The target is a surface-adhesin protein E-like domain-containing protein from unclassified Betaproteobacteria.

Target sequence, possibly a single domain: MKLIYFCCLLVFYSKAFAEWRQITKDDEKIYFVESNFIVPHLNDRRMAKELHELRNISEDGVTSLRIRSEFNCKMKETRILAMDKVAGEMGVGKIISFQEEPSEWESINNDKSRNEVLNFVCSK

Starting nanobody, numbered sequentially: EVQLVESGGGLVQTGDSLRLSCAASGSIIGISSSAWFRQAPGKQRELVARVSRSGSIDYADFAKVRFTISRDTAKQTVYLQMSSLRPEDTAVYYCAVNYRGTTYWGQGTQVTVSS

Computed backbone of the complex, before any changes:
């Protein structure tokens, strides 16, 4: 098999990778959003996929979080719909625990990083 | 208050099949997310397969072809059907259920696959 043909086969065989856009960072983590999967909802809400890259490995080996979130753009609130805790950078690696129960709505007042994420998500 | 009990592990040979079972106390299967994880000695725990509350199924890449997760709400049991077993599948397999914001873990069942 020729190298050029082999590269084309690899592209077809590979699963689509998420396109993570870095939004901001703070002392604890770097915040990403998958910009192609922001889904509008009724009442000025958005569903989005977030990725948090942790600056420090947790005790259980978590280095990144893949998060499905909902944002209330009017009330400036967010909640987690689902979360995967991953041992691996950029959400690539072993899932070592997960949560699929929606969290309570949380106000993001006074949180600069989360406000930047909300502003990005809600601009779409 | 949720208790999970795994069974069905054991020693098998390469190419064999096994079915793992996870019996849940109470009537939570069908209204919770269920999963199988595994952990080999000296390795990080990893997701094998999960089924969401709504019934959506997700598999780790190594499991997609060879393993099938299912659940039986009448028996309150979650299953992992494993086929074409390989030595690298040797691990303790854990059942997990995410219910009302808490993840409950079973005690684990050992699966050992010899050459």
């Amino acid at each position: 098999m020729k190298l050029i043909y082999f590269c084309c086969l690899l592209v077809f065989y590979s699963k689509a990778f998420a396109e993570w856009r870095q939004i901001t960072k703070d002392d604890e983590k770097i915040y990403f959003v998958e910009s192609n999967f922001i889904v509008p909802h009724l009442n000025d809400r958005r569903m989005a996929k977030e990725l948090h890259e942790l600056r420090n490995i947790s005790e259980d080996g978590v280095t990144s979080l893949r998060i499905r979130s909902e944002f209330n753009c009017k009330m400036k609130e967010t909640r987690i719909l689902a979360m995967d805790k991953v041992a691996g950078e950029m959400g690539v690696g072993k899932i070592i625990s997960f949560q699929e129960e929606p969290s309570e709505w949380e106000s993001i007042n006074n949180d600069k990083s989360r406000n930047e994420v909300l502003n990005f998500v809600c601009s779409k | 208050e949720v208790q999970l009990v795994e069974s069905g592990g054991g020693l098998v040979q390469t190419g064999d099949s096994l079915r793992l079972s996870c019996a849940a106390s109470g009537s939570i299967i069908g209204i919770s997310s269920s999963a199988w994880f595994r952990q080999a000695p000296g390795k990080q725990r990893e997701l094998v397969a999960r089924v969401s509350r709504s019934g959506s199924i997700d598999y780790a890449d190594f499991a997609k072809v060879r393993f099938t997760i299912s659940r039986d709400t009448a028996k309150q049991t979650v299953y992992l059907q494993m086929s074409s077993l390989r030595p690298e599948d040797t691990a303790v397999y854990y059942c997990a259920v995410n219910y009302r914001g808490t993840t409950y873990w079973g005690q684990g069942t050992q699966v050992t696959v010899s050459s």

Every structure and outcome here is computed, and none has been confirmed by experiment.

## Variant 1: R50V

Q: The binder's R50, in CDR2, forms a salt bridge with target D84, rests against F98 and sits near the like-charged R66. Is R50V predicted to bind better?

A: No, it is predicted far worse, with no reliable pose. Valine is short and uncharged, so it probably cannot replace arginine's link to D84.

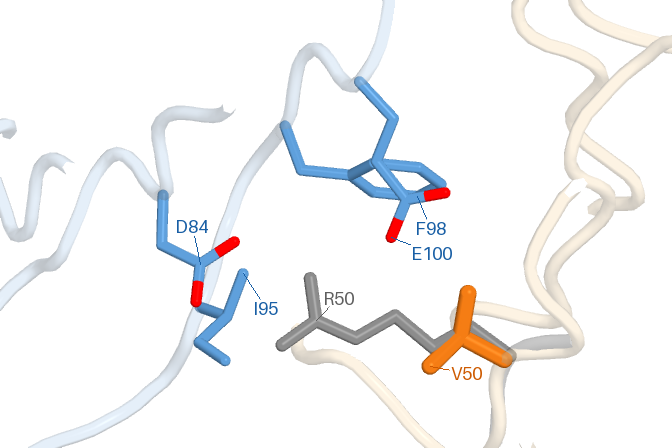
R50V on the template's pose near target D84, I95, F98 and E100, with the old side chain gray, the new one orange and target residues blue. Each close-up shows one of several predicted models, with close polar atoms joined by dashes; a bond that most other predictions lack is treated as absent in the text.

## Variant 2: A35L

Q: A35, in CDR1, lies against target F98. How is predicted binding affected by A35L?

A: Very negatively, and the complex becomes uncertain. Leucine keeps the hydrophobic character, so the likely trouble is extra bulk beside the ring.

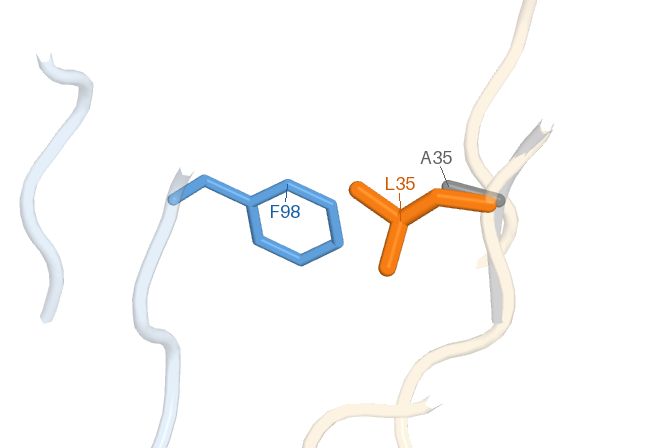
A35L on the template's pose, beside target F98.

## Variant 3: I57A

Q: I57, in CDR2, has no lasting contact with the target. What does I57A do to predicted affinity?

A: It leaves it about the same, and the template stays. Alanine makes no steady contact either, though the binder's L47 now meets target F98.

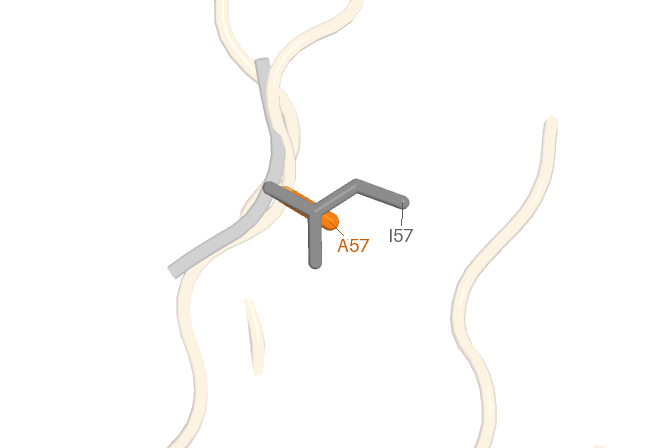
I57A, with no target residue close enough to draw.

## Variant 4: S33V/A35P/Y99F

Q: S33 in CDR1 touches and hydrogen-bonds to target E100, A35 meets F98, and Y99 in CDR3 grazes E101. Does S33V/A35P/Y99F weaken or strengthen the predicted grip?

A: It weakens it greatly, leaving no dependable pose. Proline could distort the strand at position 35, but the substitutions cannot be judged separately here.

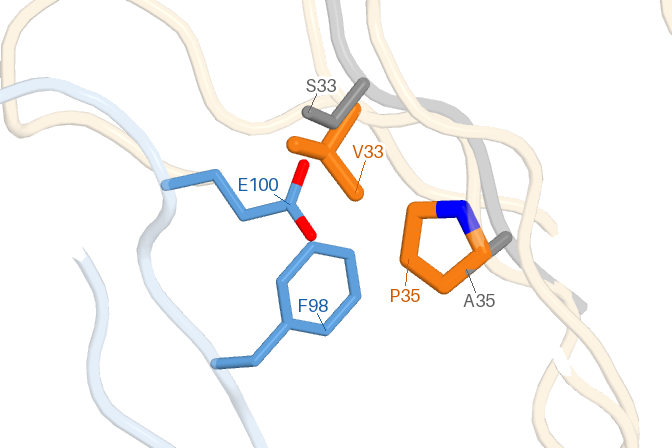
S33V and A35P on the template's pose, near target F98 and E100.

## Variant 5: I31V/S33T/N98Y

Q: I31 in CDR1 brushes target E101, and S33 bonds to E100. N98 in CDR3 touches target Q99 and hydrogen-bonds to the E100 backbone. Is I31V/S33T/N98Y predicted to be the better binder?

A: No, it is predicted worse, and its placement is unclear. Swapping a compact amide for a ring may cost the backbone bond, though the other substitutions could contribute.

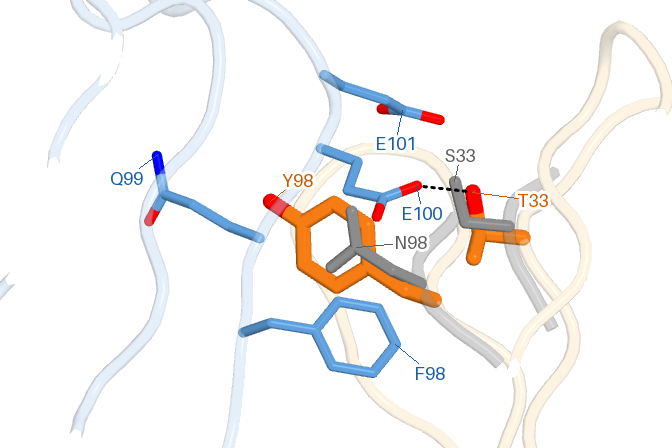
N98Y and S33T near target F98, Q99, E100 and E101.

## Variant 6: Y99I

Q: The binder's Y99 only skims target E101. How does modelled binding respond to Y99I?

A: Negatively, with no trustworthy pose. So light a contact does not explain the loss. Isoleucine branches close to the backbone, which may unsettle the loop.

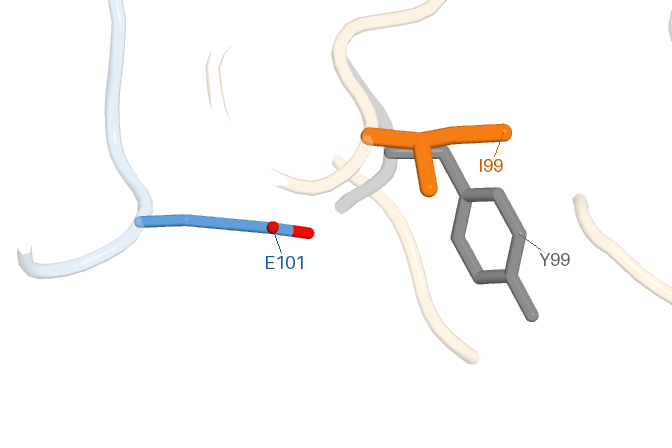
Y99I beside target E101.

## Variant 7: I31L/R50P/N98M

Q: I31 grazes target E101, R50 engages D84 and F98, and N98 meets Q99 and the E100 backbone. What does I31L/R50P/N98M do to expected affinity?

A: It reduces it sharply, and no convincing complex emerges. Losing arginine could be enough, as R50V suggests, but this variant also removes the amide at 98.

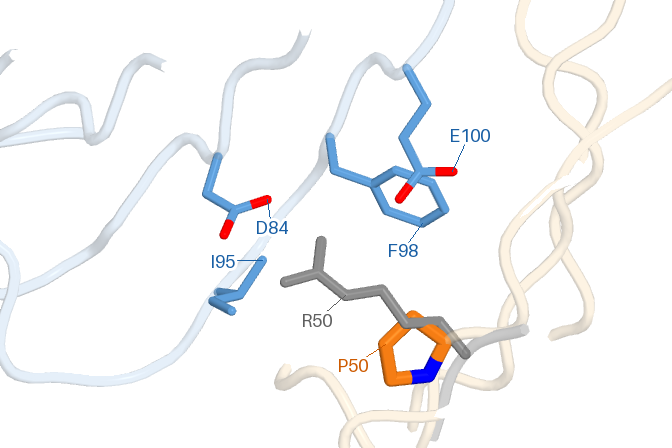
R50P on the template's pose, near target D84, I95, F98 and E100.

## Variant 8: I31K/N98A/R100D

Q: The binder's I31 and R100 both brush target E101, while N98 bonds to the E100 backbone. Is the predicted grip weaker or stronger with I31K/N98A/R100D?

A: Weaker, and the pose is uncertain. Alanine has no side-chain hydrogen bond to offer, and aspartate brings negative charge toward the target's glutamates. Either could matter.

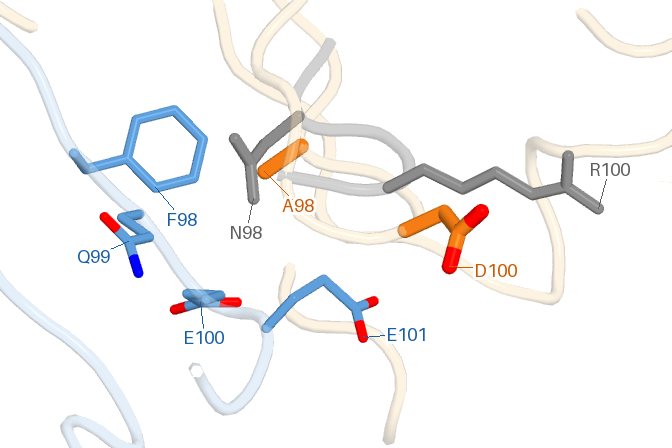
N98A and R100D near target F98, Q99, E100 and E101.

## Variant 9: S54D/Y99L/T102A

Q: S54 in CDR2 and T102 in CDR3 make no steady target contact, and Y99 skims E101. Is S54D/Y99L/T102A predicted to bind better?

A: Yes, and it becomes the template. D54 has no steady partner, L99 grazes target E101, and A102 grazes Q99 and E101. Elsewhere, the binder's S32 now touches and hydrogen-bonds to E101, while S33 eases away from E100. R50 adds a salt bridge to E100 and loses its close approach to R66. The gain may come from this reseating, with no single substitution clearly responsible.

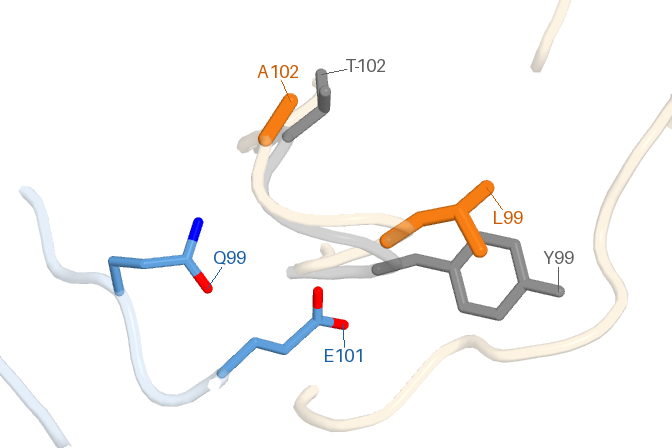
T102A and Y99L near target Q99 and E101.

## Variant 10: S32A/A35V

Q: S32, in CDR1, hydrogen-bonds to target E101, and A35 sits against F98. How is predicted binding affected by S32A/A35V?

A: Very negatively, with no settled pose. One substitution deletes a bonding hydroxyl, and the other adds bulk where leucine seemed not to fit. Both are plausible causes.

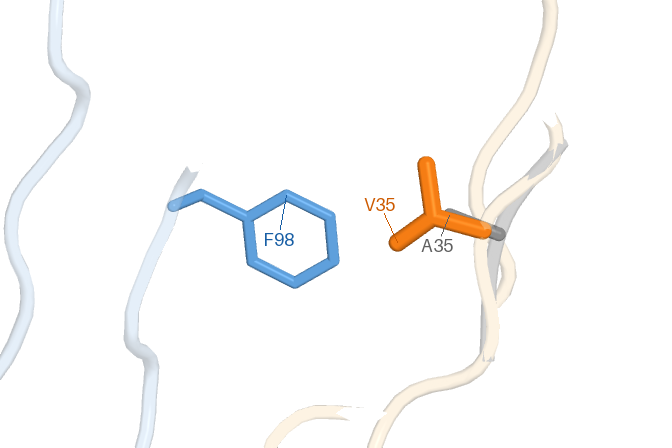
A35V on the template's pose, beside target F98.

## Variant 11: S33Y

Q: In this template, S33 lightly touches target F98 and E100. What does S33Y do to computed affinity?

A: It reduces it greatly, and the binder cannot be placed reliably. Tyrosine is probably too large for the space beside those residues.

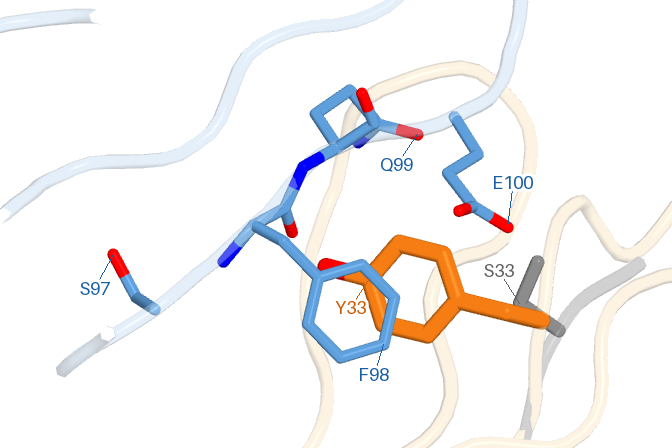
S33Y on the template's pose, near target S97, F98, Q99 and E100.

## Variant 12: G101N

Q: The backbone of G101, in CDR3, hydrogen-bonds to target Q99 and E101. Does G101N weaken or strengthen the modelled grip?

A: Neither, and the template is kept. Asparagine retains the backbone bond to E101 but not the one to Q99, suggesting some tolerance here.

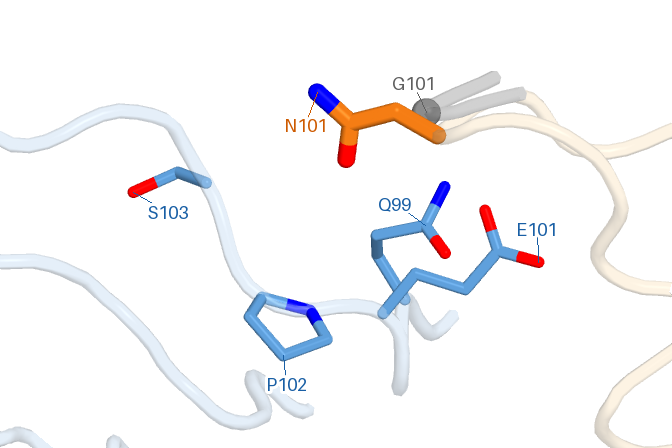
G101N near target Q99, E101, P102 and S103.

## Variant 13: R50K

Q: R50 now forms salt bridges with target D84 and E100 and lies against F98. Is R50K predicted to be the better binder?

A: No, it is predicted far worse. Lysine keeps those interactions and also presses against E100, so the contacts do not explain the drop. Arginine's flat, broad tip may fit between the acids and the ring better than an amine does.

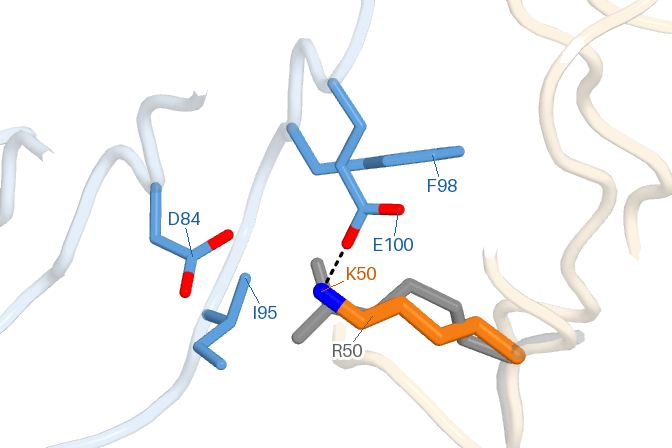
R50K near target D84, I95, F98 and E100.

## Variant 14: R50G

Q: The template's R50 spans target D84, F98 and E100. How does predicted binding respond to R50G?

A: Very negatively, with no credible pose. Glycine gives up both charge and contact surface, supporting the idea that this site needs arginine.

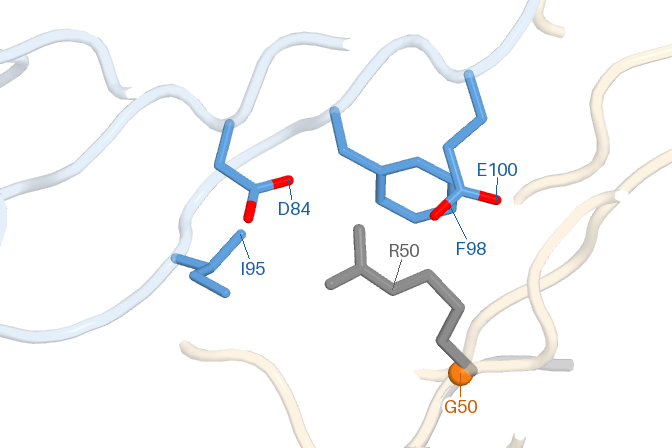
R50G on the template's pose, near target D84, I95, F98 and E100.

## Variant 15: S52R/I57A

Q: S52, in CDR2, hydrogen-bonds to target E100, and I57 has no steady contact. What does S52R/I57A do to predicted affinity?

A: It raises it, and both substitutions enter the template. R52 lies along E100 and forms a salt bridge with it, while A57 still has no regular partner. The binder's L47 again gains target F98, and its E46 loses a salt bridge to K94. Since I57A alone was neutral in the starting design, the new charge pair is the likelier cause.

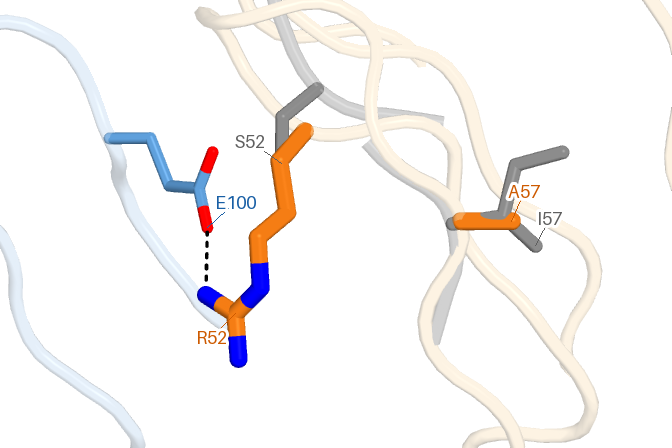
S52R and I57A, with target E100.

## Variant 16: S33V

Q: S33 now rests against target F98. Does S33V weaken or strengthen the expected grip?

A: It strengthens it, and this becomes the template. V33 contacts both F98 and E100, and the gain comes even though the binder's D58 now sits near the like-charged E100. Valine probably fills a small pocket that tyrosine overfills. Variant 4's loss may therefore reflect its other substitutions or its earlier template.

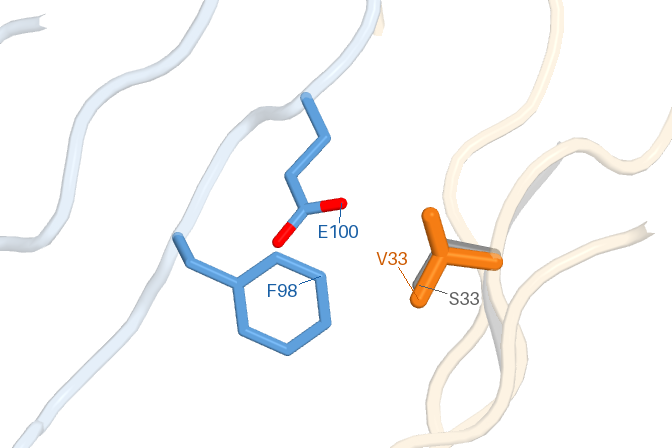
S33V beside target F98 and E100.

## Variant 17: A102N

Q: The binder's A102 just brushes target Q99 and E101. Is A102N predicted to bind better?

A: No, it is predicted comparable, so alanine stays. Asparagine makes the same glancing contacts, as might be expected at the interface's edge.

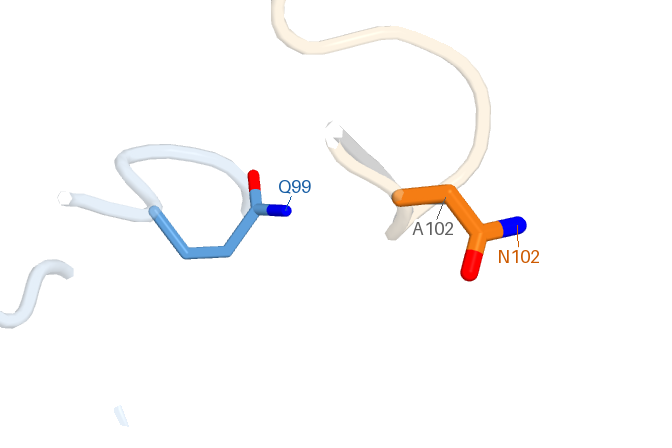
A102N beside target Q99.

## What the predictions favor

The best design is variant 16, carrying S33V/S52R/S54D/I57A/Y99L/T102A. It is predicted to bind far better than the start, with a confidently modelled interface.

Final sequence: EVQLVESGGGLVQTGDSLRLSCAASGSIIGISVSAWFRQAPGKQRELVARVRRDGSADYADFAKVRFTISRDTAKQTVYLQMSSLRPEDTAVYYCAVNLRGATYWGQGTQVTVSS

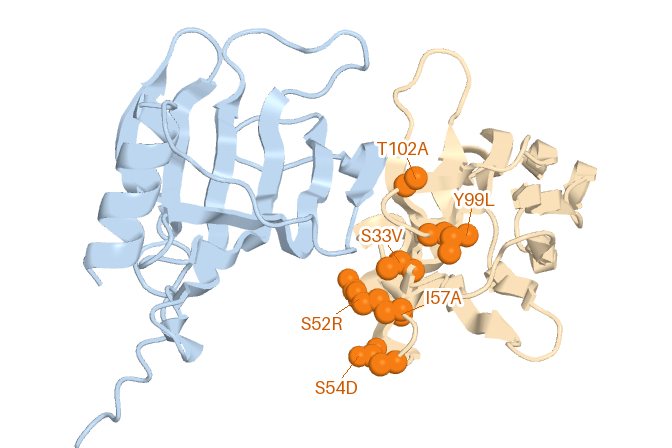
The final complex, with the target pale blue, the binder pale orange and side chains that differ from the start as orange spheres.

The predictions favor a close fit along the target strand from K94 to Q99. The binder's framework F37 and L47 cover its hydrophobic residues, while R45 and L47 hydrogen-bond to its backbone, though none of these was varied. Beside target F98, small nonpolar side chains do best: valine at binder position 33 and alanine at 35.

Target D84 and E100 favor arginine at binder position 50, and E100 appears to welcome another at 52. The binder's S32, N98 and CDR3 backbone supply hydrogen bonds along target F98 to E101. Keeping S32 and N98 looks prudent, although they were only changed in combinations.

Positions 57, 101 and 102 tolerate the substitutions tried. The predictions argue against bulk at 33 or 35, isoleucine at 99, and replacing R50, even with a lysine that keeps its charge.